Interviewer: What is the target, and where does the binder sit?

Designer: It is an oxidoreductase from an Anaerolineae bacterium, or possibly one domain of it. The site is mostly helical, with a group of aromatic side chains and several charged and polar ones. The binder, an 81-residue minibinder, meets it mainly through its first two helices.

Interviewer: The target sequence is: MSETLYELAGGAAGMQRLASIFYRYVFNDPLMVPLFENPDDDHVGRMALFLGEYFGGPREHTKQRGGFYTAVAVHQPLSISDAQRDRWINYMMAACEEANLPQVVIDAFTPFIYSGAHAAQRNSRNGF

The starting binder is: MDVRERADELLFKAIRAKNRAIEYWVSSSDDGSLSPAQRRIQAEFDELLREVFDVVGEEDPDAEAVRRLEERLSRLEEKAR

Here is the predicted structure of the unmutated complex.
Amino acid sequence: MSETLYELAGGAAGMQRLASIFYRYVFNDPLMVPLFENPDDDHVGRMALFLGEYFGGPREHTKQRGGFYTAVAVHQPLSISDAQRDRWINYMMAACEEANLPQVVIDAFTPFIYSGAHAAQRNSRNGF
Amino acid sequence: MDVRERADELLFKAIRAKNRAIEYWVSSSDDGSLSPAQRRIQAEFDELLREVFDVVGEEDPDAEAVRRLEERLSRLEEKAR
């Protein structure tokens, strides 16, 4: 029985740590702050649920917030610039490094980070 | 199941299939790395996921596109075994 990427990344605690580091970078960058309409929301907790489900942990994001589609749809009222997209990618990559994720986890996650950021940006443009 | 639900489940299934293949390959490897052949299959999963993201992002996903991607996922799962 193989260990999941979720377990290799440190399980729920690892997801929380990764998400916390990511949002620390984001909230220290004035270019990124406007994308997060309510800074008092539990962005870290929501991201941790999403990351956990992505890596093979519990399907808590689906249970509590809907499937992966709902994460994509959340970006529709925003107008994400190329610069904001690229910073999102760079901050998530940097957070993976600071969290000391195993390389196999980083390598598996990296293409998804790029594809997800580009998809979120595409969805943010459709009404504006 | 309606087309929207199929598209969302396809995204989850594709993510899980890719990640389970990687987990199995790593557990079966002496040094925890992927072979060049396994990395090529991983790249095919990533290309599939890129296309699935596009379909999921549509307000009304195309049923034929979803069906084709479901078939592609099935073939890729077989290739990864």

How should I read the comparisons?

Designer: Every structure and every shift in binding is computed, with nothing measured. Each candidate is built on the current lead and compared with it. Residues are the binder's unless I assign them to the target.

Interviewer: What happens with E23K, S27T and F53I?

Designer: Predicted affinity is far lower. In the starting design, Glu23 on helix 1 hydrogen-bonds to the backbone of target Leu5, Ser27 touches target Ser2, and Phe53 on helix 2 spreads over the surface around target Phe112. The candidate cannot be placed reliably, so the cause stays open.

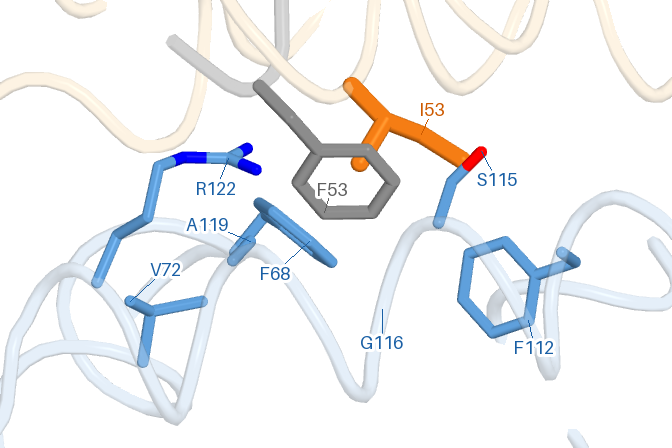
F53I near target Val72, Phe112 and Ser115, with the old side chain gray, the new one orange and target residues blue. Each close-up shows one of several predicted models, with close polar atoms joined by dashes; only those that persist from model to model count as bonds in the text.

Interviewer: And R4Y, K18I, E23H and G57N?

Designer: These are expected to reduce affinity sharply. No dependable pose emerges. Arg4 originally lies against target Tyr69, and Lys18 hydrogen-bonds to the backbone of target Ala108, which an isoleucine side chain cannot do.

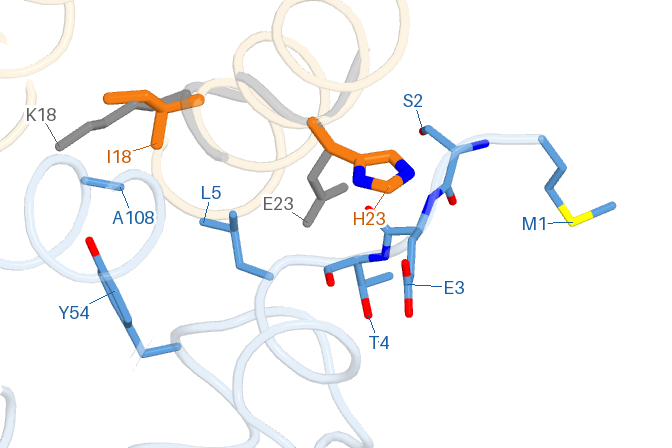
E23H and K18I, overlaid on the earlier pose, with target Thr4, Leu5 and Ala108.

Interviewer: What about L11P, F12L, I15M and Q42A?

Designer: That candidate is less likely to bind, by the model. Positions 12 and 15 both lose target Phe68. Pro11 still touches it, but proline lacks a backbone amide hydrogen and may strain helix 1.

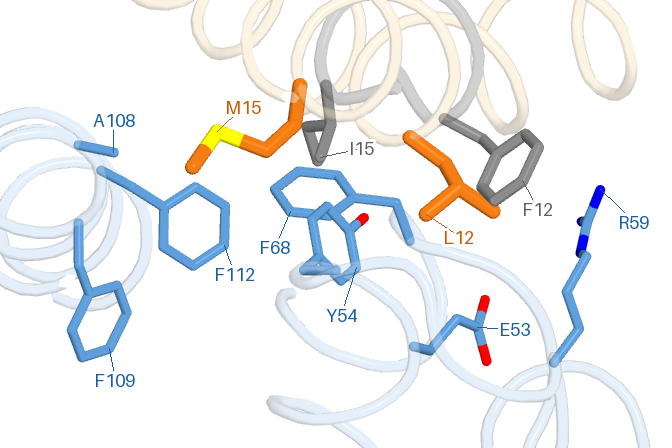
F12L and I15M beside target Tyr54, Arg59, Phe68 and Phe112.

Interviewer: How do D8E, S27R and D46V fare?

Designer: They are predicted to diminish binding greatly. Each keeps its partner, target Tyr69, Ser2 and Pro111 respectively, so local contacts explain little. Elsewhere, Ile15 loses target Phe112, and Phe53 loses target Ser115 and Gly116.

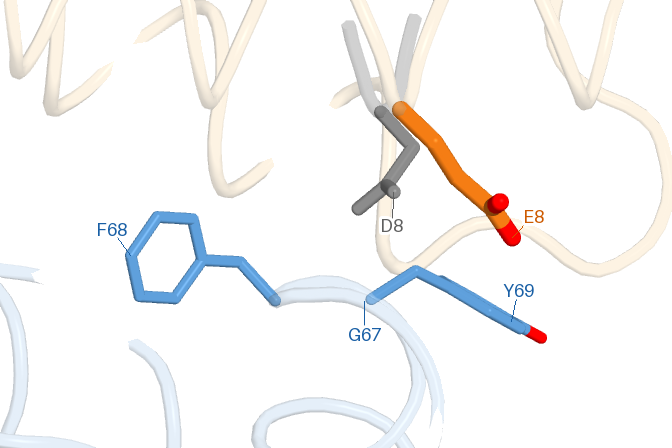
D8E beside target Gly67, Phe68 and Tyr69.

Interviewer: And L11F, N19H, E23Q and Q42N?

Designer: Predicted affinity is lower. His19 and Gln23 preserve the hydrogen bonds to the target backbone at Tyr54 and Leu5. The larger Phe11 reaches target Phe112, but Phe12 and Ile15 lose target Phe68, perhaps through crowding.

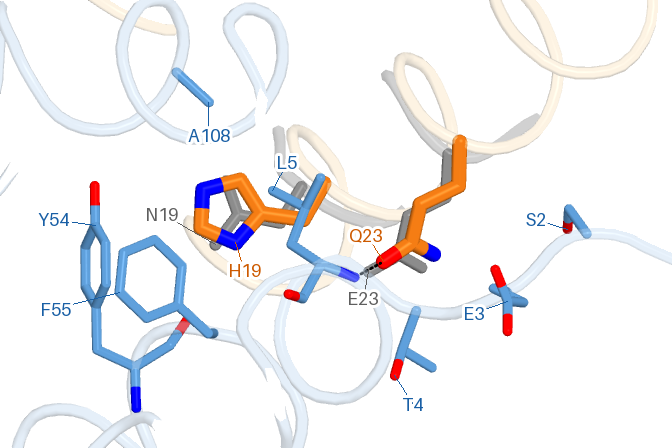
E23Q and N19H with target Thr4, Leu5, Tyr54 and Phe55.

Interviewer: What do I15V, D46M and F53Y do?

Designer: By the model, they make binding much less likely. Ile15 spans target Tyr54, Phe68 and Phe112, whereas the shorter valine reaches only the tyrosine. Tyr53 gives up target Val72, Gly116 and Ala119, while Met46 stays on target Pro111. Thinner hydrophobic packing is a plausible cause.

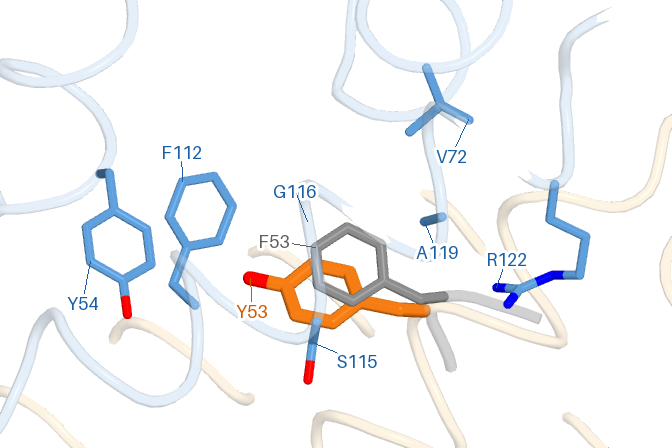
F53Y near target Val72, Phe112, Ser115 and Ala119.

Interviewer: What about L11Q, I15W and E23I?

Designer: These are expected to reduce affinity substantially. Ile23 meets target Leu5 and Leu8, but its hydrocarbon side chain cannot keep the backbone hydrogen bond. Trp15 loses target Phe68, so extra bulk there does not ensure better coverage.

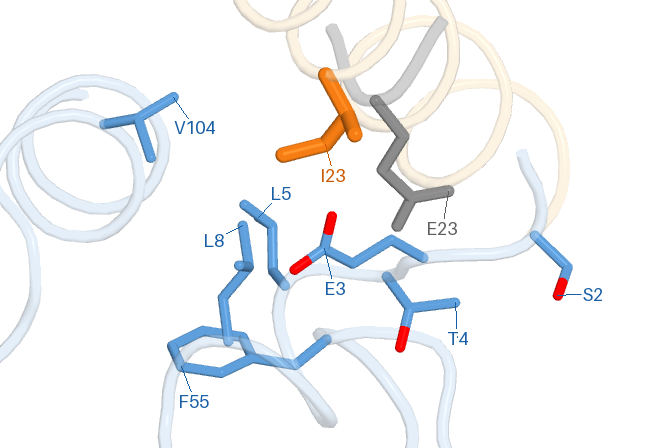
E23I beside target Thr4, Leu5 and Leu8.

Interviewer: And E23M, Q42K and D46F?

Designer: Predicted affinity is much lower. The acids facing target Leu5 and Pro111 both become hydrophobic, but without a trustworthy pose I cannot describe new contacts or separate the edits.

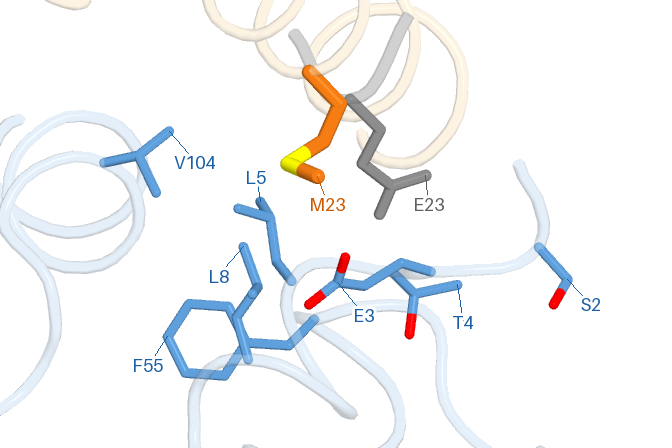
E23M near target Thr4, Leu5 and Leu8.

Interviewer: How about F12M, I15V and F53N?

Designer: This set is predicted to diminish binding strongly. Asn53 trades broad nonpolar contact for a hydrogen bond to target Ser115, and Val15 again reaches only target Tyr54. Target Arg59 loses both its packing against position 12 and its salt bridge with Glu9.

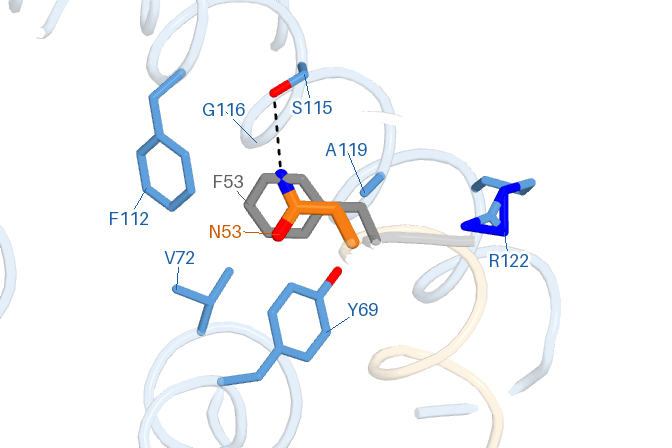
F53N beside target Phe112, Ser115 and Ala119.

Interviewer: What comes of N19K, V26R and D54E?

Designer: The candidate is far less likely to bind, by the model, and its placement is uncertain. Long cations may fit poorly where Asn19 bonds to the backbone of target Tyr54 and Val26 rests on target Val104. The starting design remains the current lead.

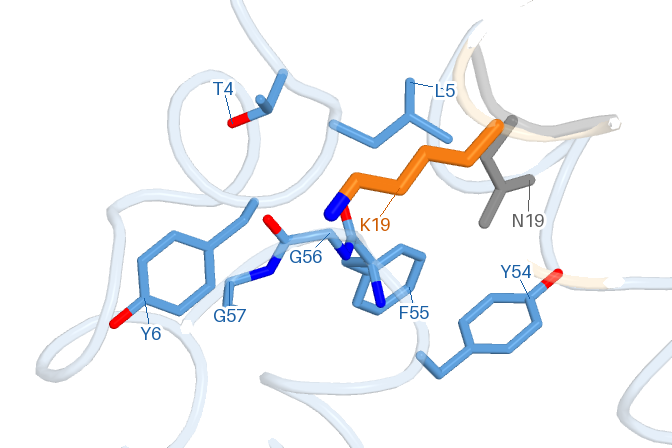
N19K, overlaid on the earlier pose, with target Leu5, Tyr54 and Phe55.

Interviewer: And F12Y, F53V and A63P?

Designer: Together they are expected to enhance affinity, and this becomes the current lead. Tyr12 keeps target Arg59 and Phe68 and adds target Glu53; a ring with a polar tip may suit those charged neighbours. Val53 retains only target Phe112, while Arg50 picks up target Ser115. Pro63, on helix 3, makes no lasting contact. No edit can take sole credit, but a large ring at 53 appears dispensable.

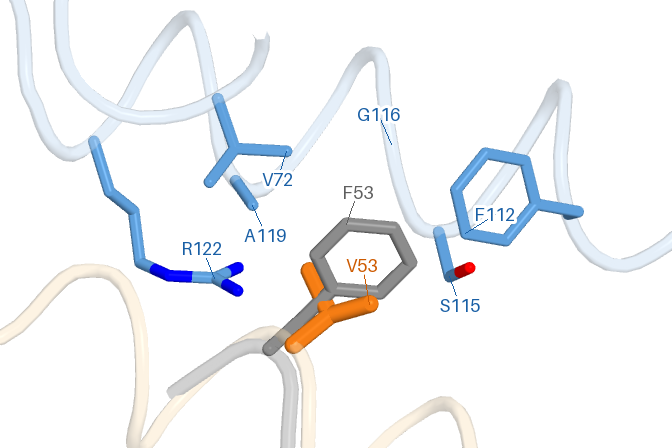
F53V near target Val72, Phe112 and Ser115.

Interviewer: What about E9S, Y12N, I15M and V56N?

Designer: Predicted affinity is far lower. The binder adopts a different pose, with Asn12 and Met15 at target Arg87. Ser9 loses the salt bridge to target Arg59, and Asn56 leaves target Tyr69, suggesting that the replaced residues collectively help position the binder.

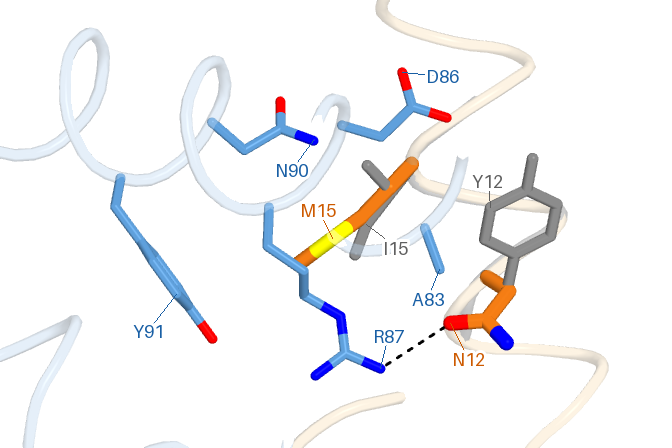
I15M and Y12N near target Arg87 and Asn90, with the old binder overlaid on the new pose.

Interviewer: How do R16Q, V26I and G57A fare?

Designer: They are predicted to boost binding, and all carry forward. Arg16 simply rests on target Gly56, whereas Gln16 hydrogen-bonds to the target backbone at Glu53 and Tyr54. A neutral amide may also sit more comfortably near target Arg59. Ile26 keeps target Val104, and Ala57 only grazes the surface. The new bonding is a plausible contributor, though it is not isolated.

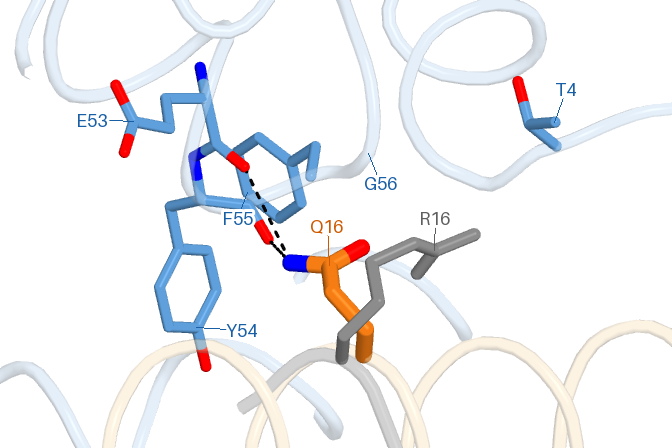
R16Q beside target Glu53, Tyr54 and Gly56.

Interviewer: And D8L, Y12F, E23K and E59K?

Designer: Binding is much less likely, by the model, and no reliable pose emerges. In the current lead, Asp8 and Glu23 bond to the target backbone at Tyr69 and Leu5. Leucine and lysine side chains cannot accept such hydrogen bonds, which may matter.

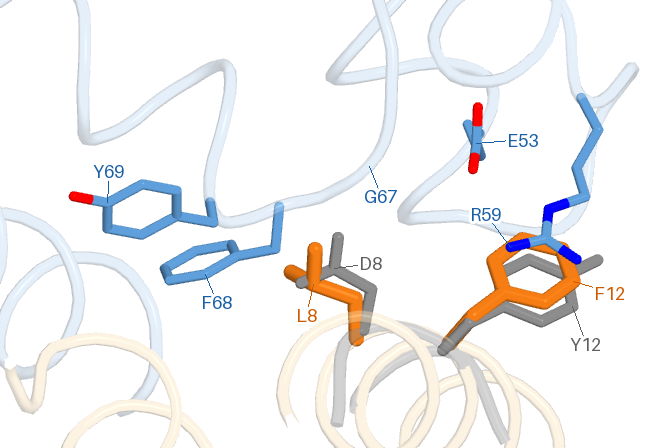
Y12F and D8L, overlaid on the earlier pose, with target Glu53, Arg59 and Tyr69.

Interviewer: What do Q42K, D54N, E59D and R72E do?

Designer: Predicted affinity is higher, making this the current lead. In the loop after helix 2, Glu59 only leans on target Tyr69; the shorter Asp59 also hydrogen-bonds to target Tyr69, Gln76 and Asn123, perhaps because its carboxylate is better placed. Glancing contacts become hydrogen bonds too, from Lys42 to the backbone of target Asp107 and between Asn54 and target Arg122. Glu72 stays off the interface. Q42K also appears in an earlier, rejected set, so a group's result cannot judge each member.

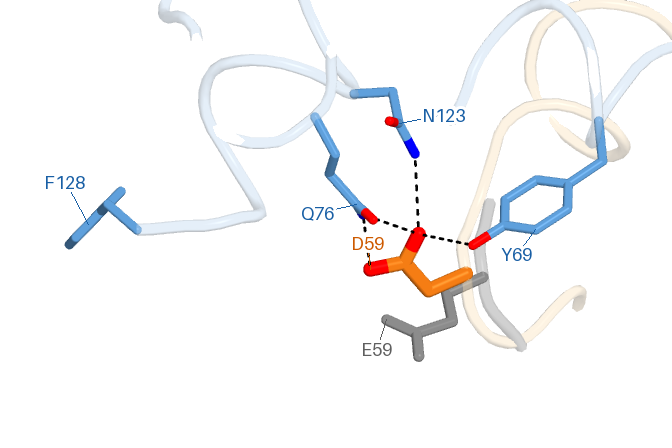
E59D with target Tyr69, Gln76 and Asn123.

Interviewer: How about L11H, E23F, K42A and D59V?

Designer: These are expected to reduce affinity greatly. Positions 23, 42 and 59 all lose their hydrogen bonds. Phe23 spreads over target Glu3, Thr4, Leu5 and Leu8, but that packing apparently does not compensate.

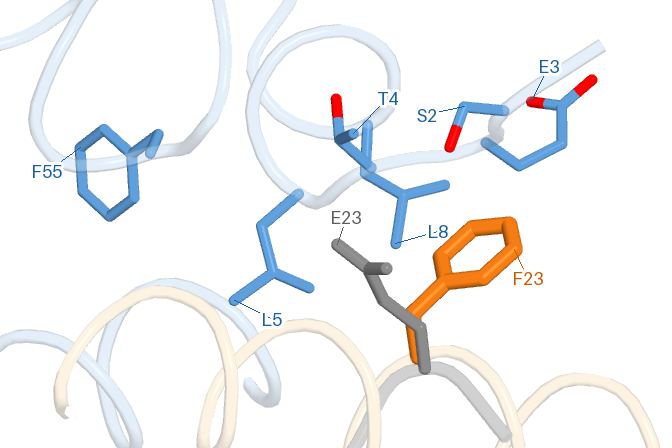
E23F beside target Glu3, Thr4, Leu5 and Leu8.

Interviewer: And Q16M, E23D and V53L?

Designer: They are predicted to diminish binding. Met16 replaces glutamine's backbone hydrogen bonds with packing. The shorter Asp23 keeps its bond to target Leu5 but no longer nestles against it. Leu53 loses target Phe68, which Val53 reaches in the current lead.

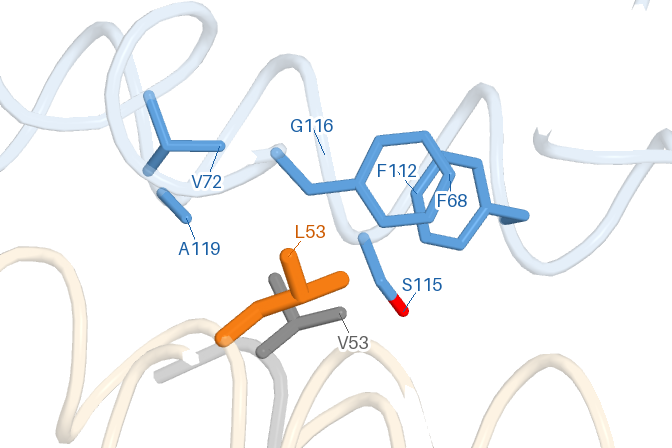
V53L near target Phe68, Phe112 and Ser115.

Interviewer: What about L11R, D46E and A57S?

Designer: Predicted affinity is much lower. Arg11 stays against target Phe68, placing a charge where leucine offers a nonpolar surface, and Glu46 keeps target Pro111. Ser57 loses target Ala119, while Ile22, Lys42 and Arg50 also lose contacts, suggesting looser seating of both helices.

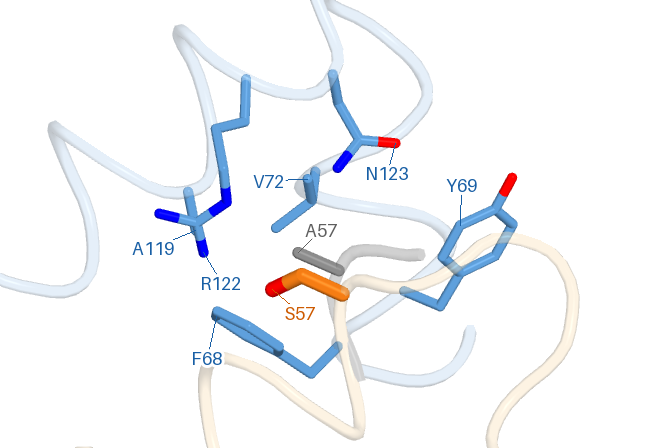
A57S beside target Val72, Ala119 and Asn123.

Interviewer: Which design is best overall?

Designer: The current lead, whose predicted affinity is far higher than the start's and whose interface is modelled with confidence. It carries F12Y, R16Q, V26I, Q42K, F53V, D54N, G57A, E59D, A63P and R72E.

Its sequence is: MDVRERADELLYKAIQAKNRAIEYWISSSDDGSLSPAQRRIKAEFDELLREVVNVVAEDDPDPEAVRRLEEELSRLEEKAR

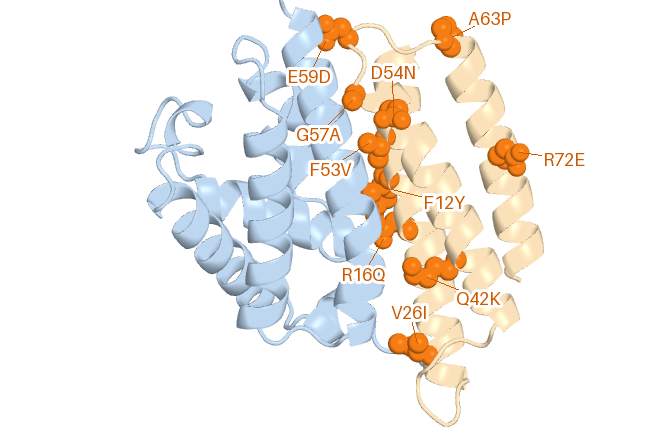
The final complex, with the target pale blue, the binder pale orange and side chains that differ from the start as orange spheres.

Interviewer: So what does this target want from a binder?

Designer: The edits come in groups, so individual preferences are inferences. The predictions favor moderate aliphatic side chains against the target's aromatics: Leu11, Val53 and Val56 on target Phe68, and Ile15 on target Tyr54. Ile22, Ile26 and Ala57 add nonpolar contacts, while Tyr12 and Glu9 engage target Arg59.

They also favor polar groups that reach the target's backbone, namely amides at 16 and 19, glutamate at 23 and lysines at 18 and 42. Asn54 and Asp59 supply hydrogen bonds around target Arg122 and Asn123.

They disfavor sets that strip out those bonding groups, especially with a hydrophobic or positive residue at 23, and sets that replace Leu11, Ile15 or the Asp46 resting on target Pro111.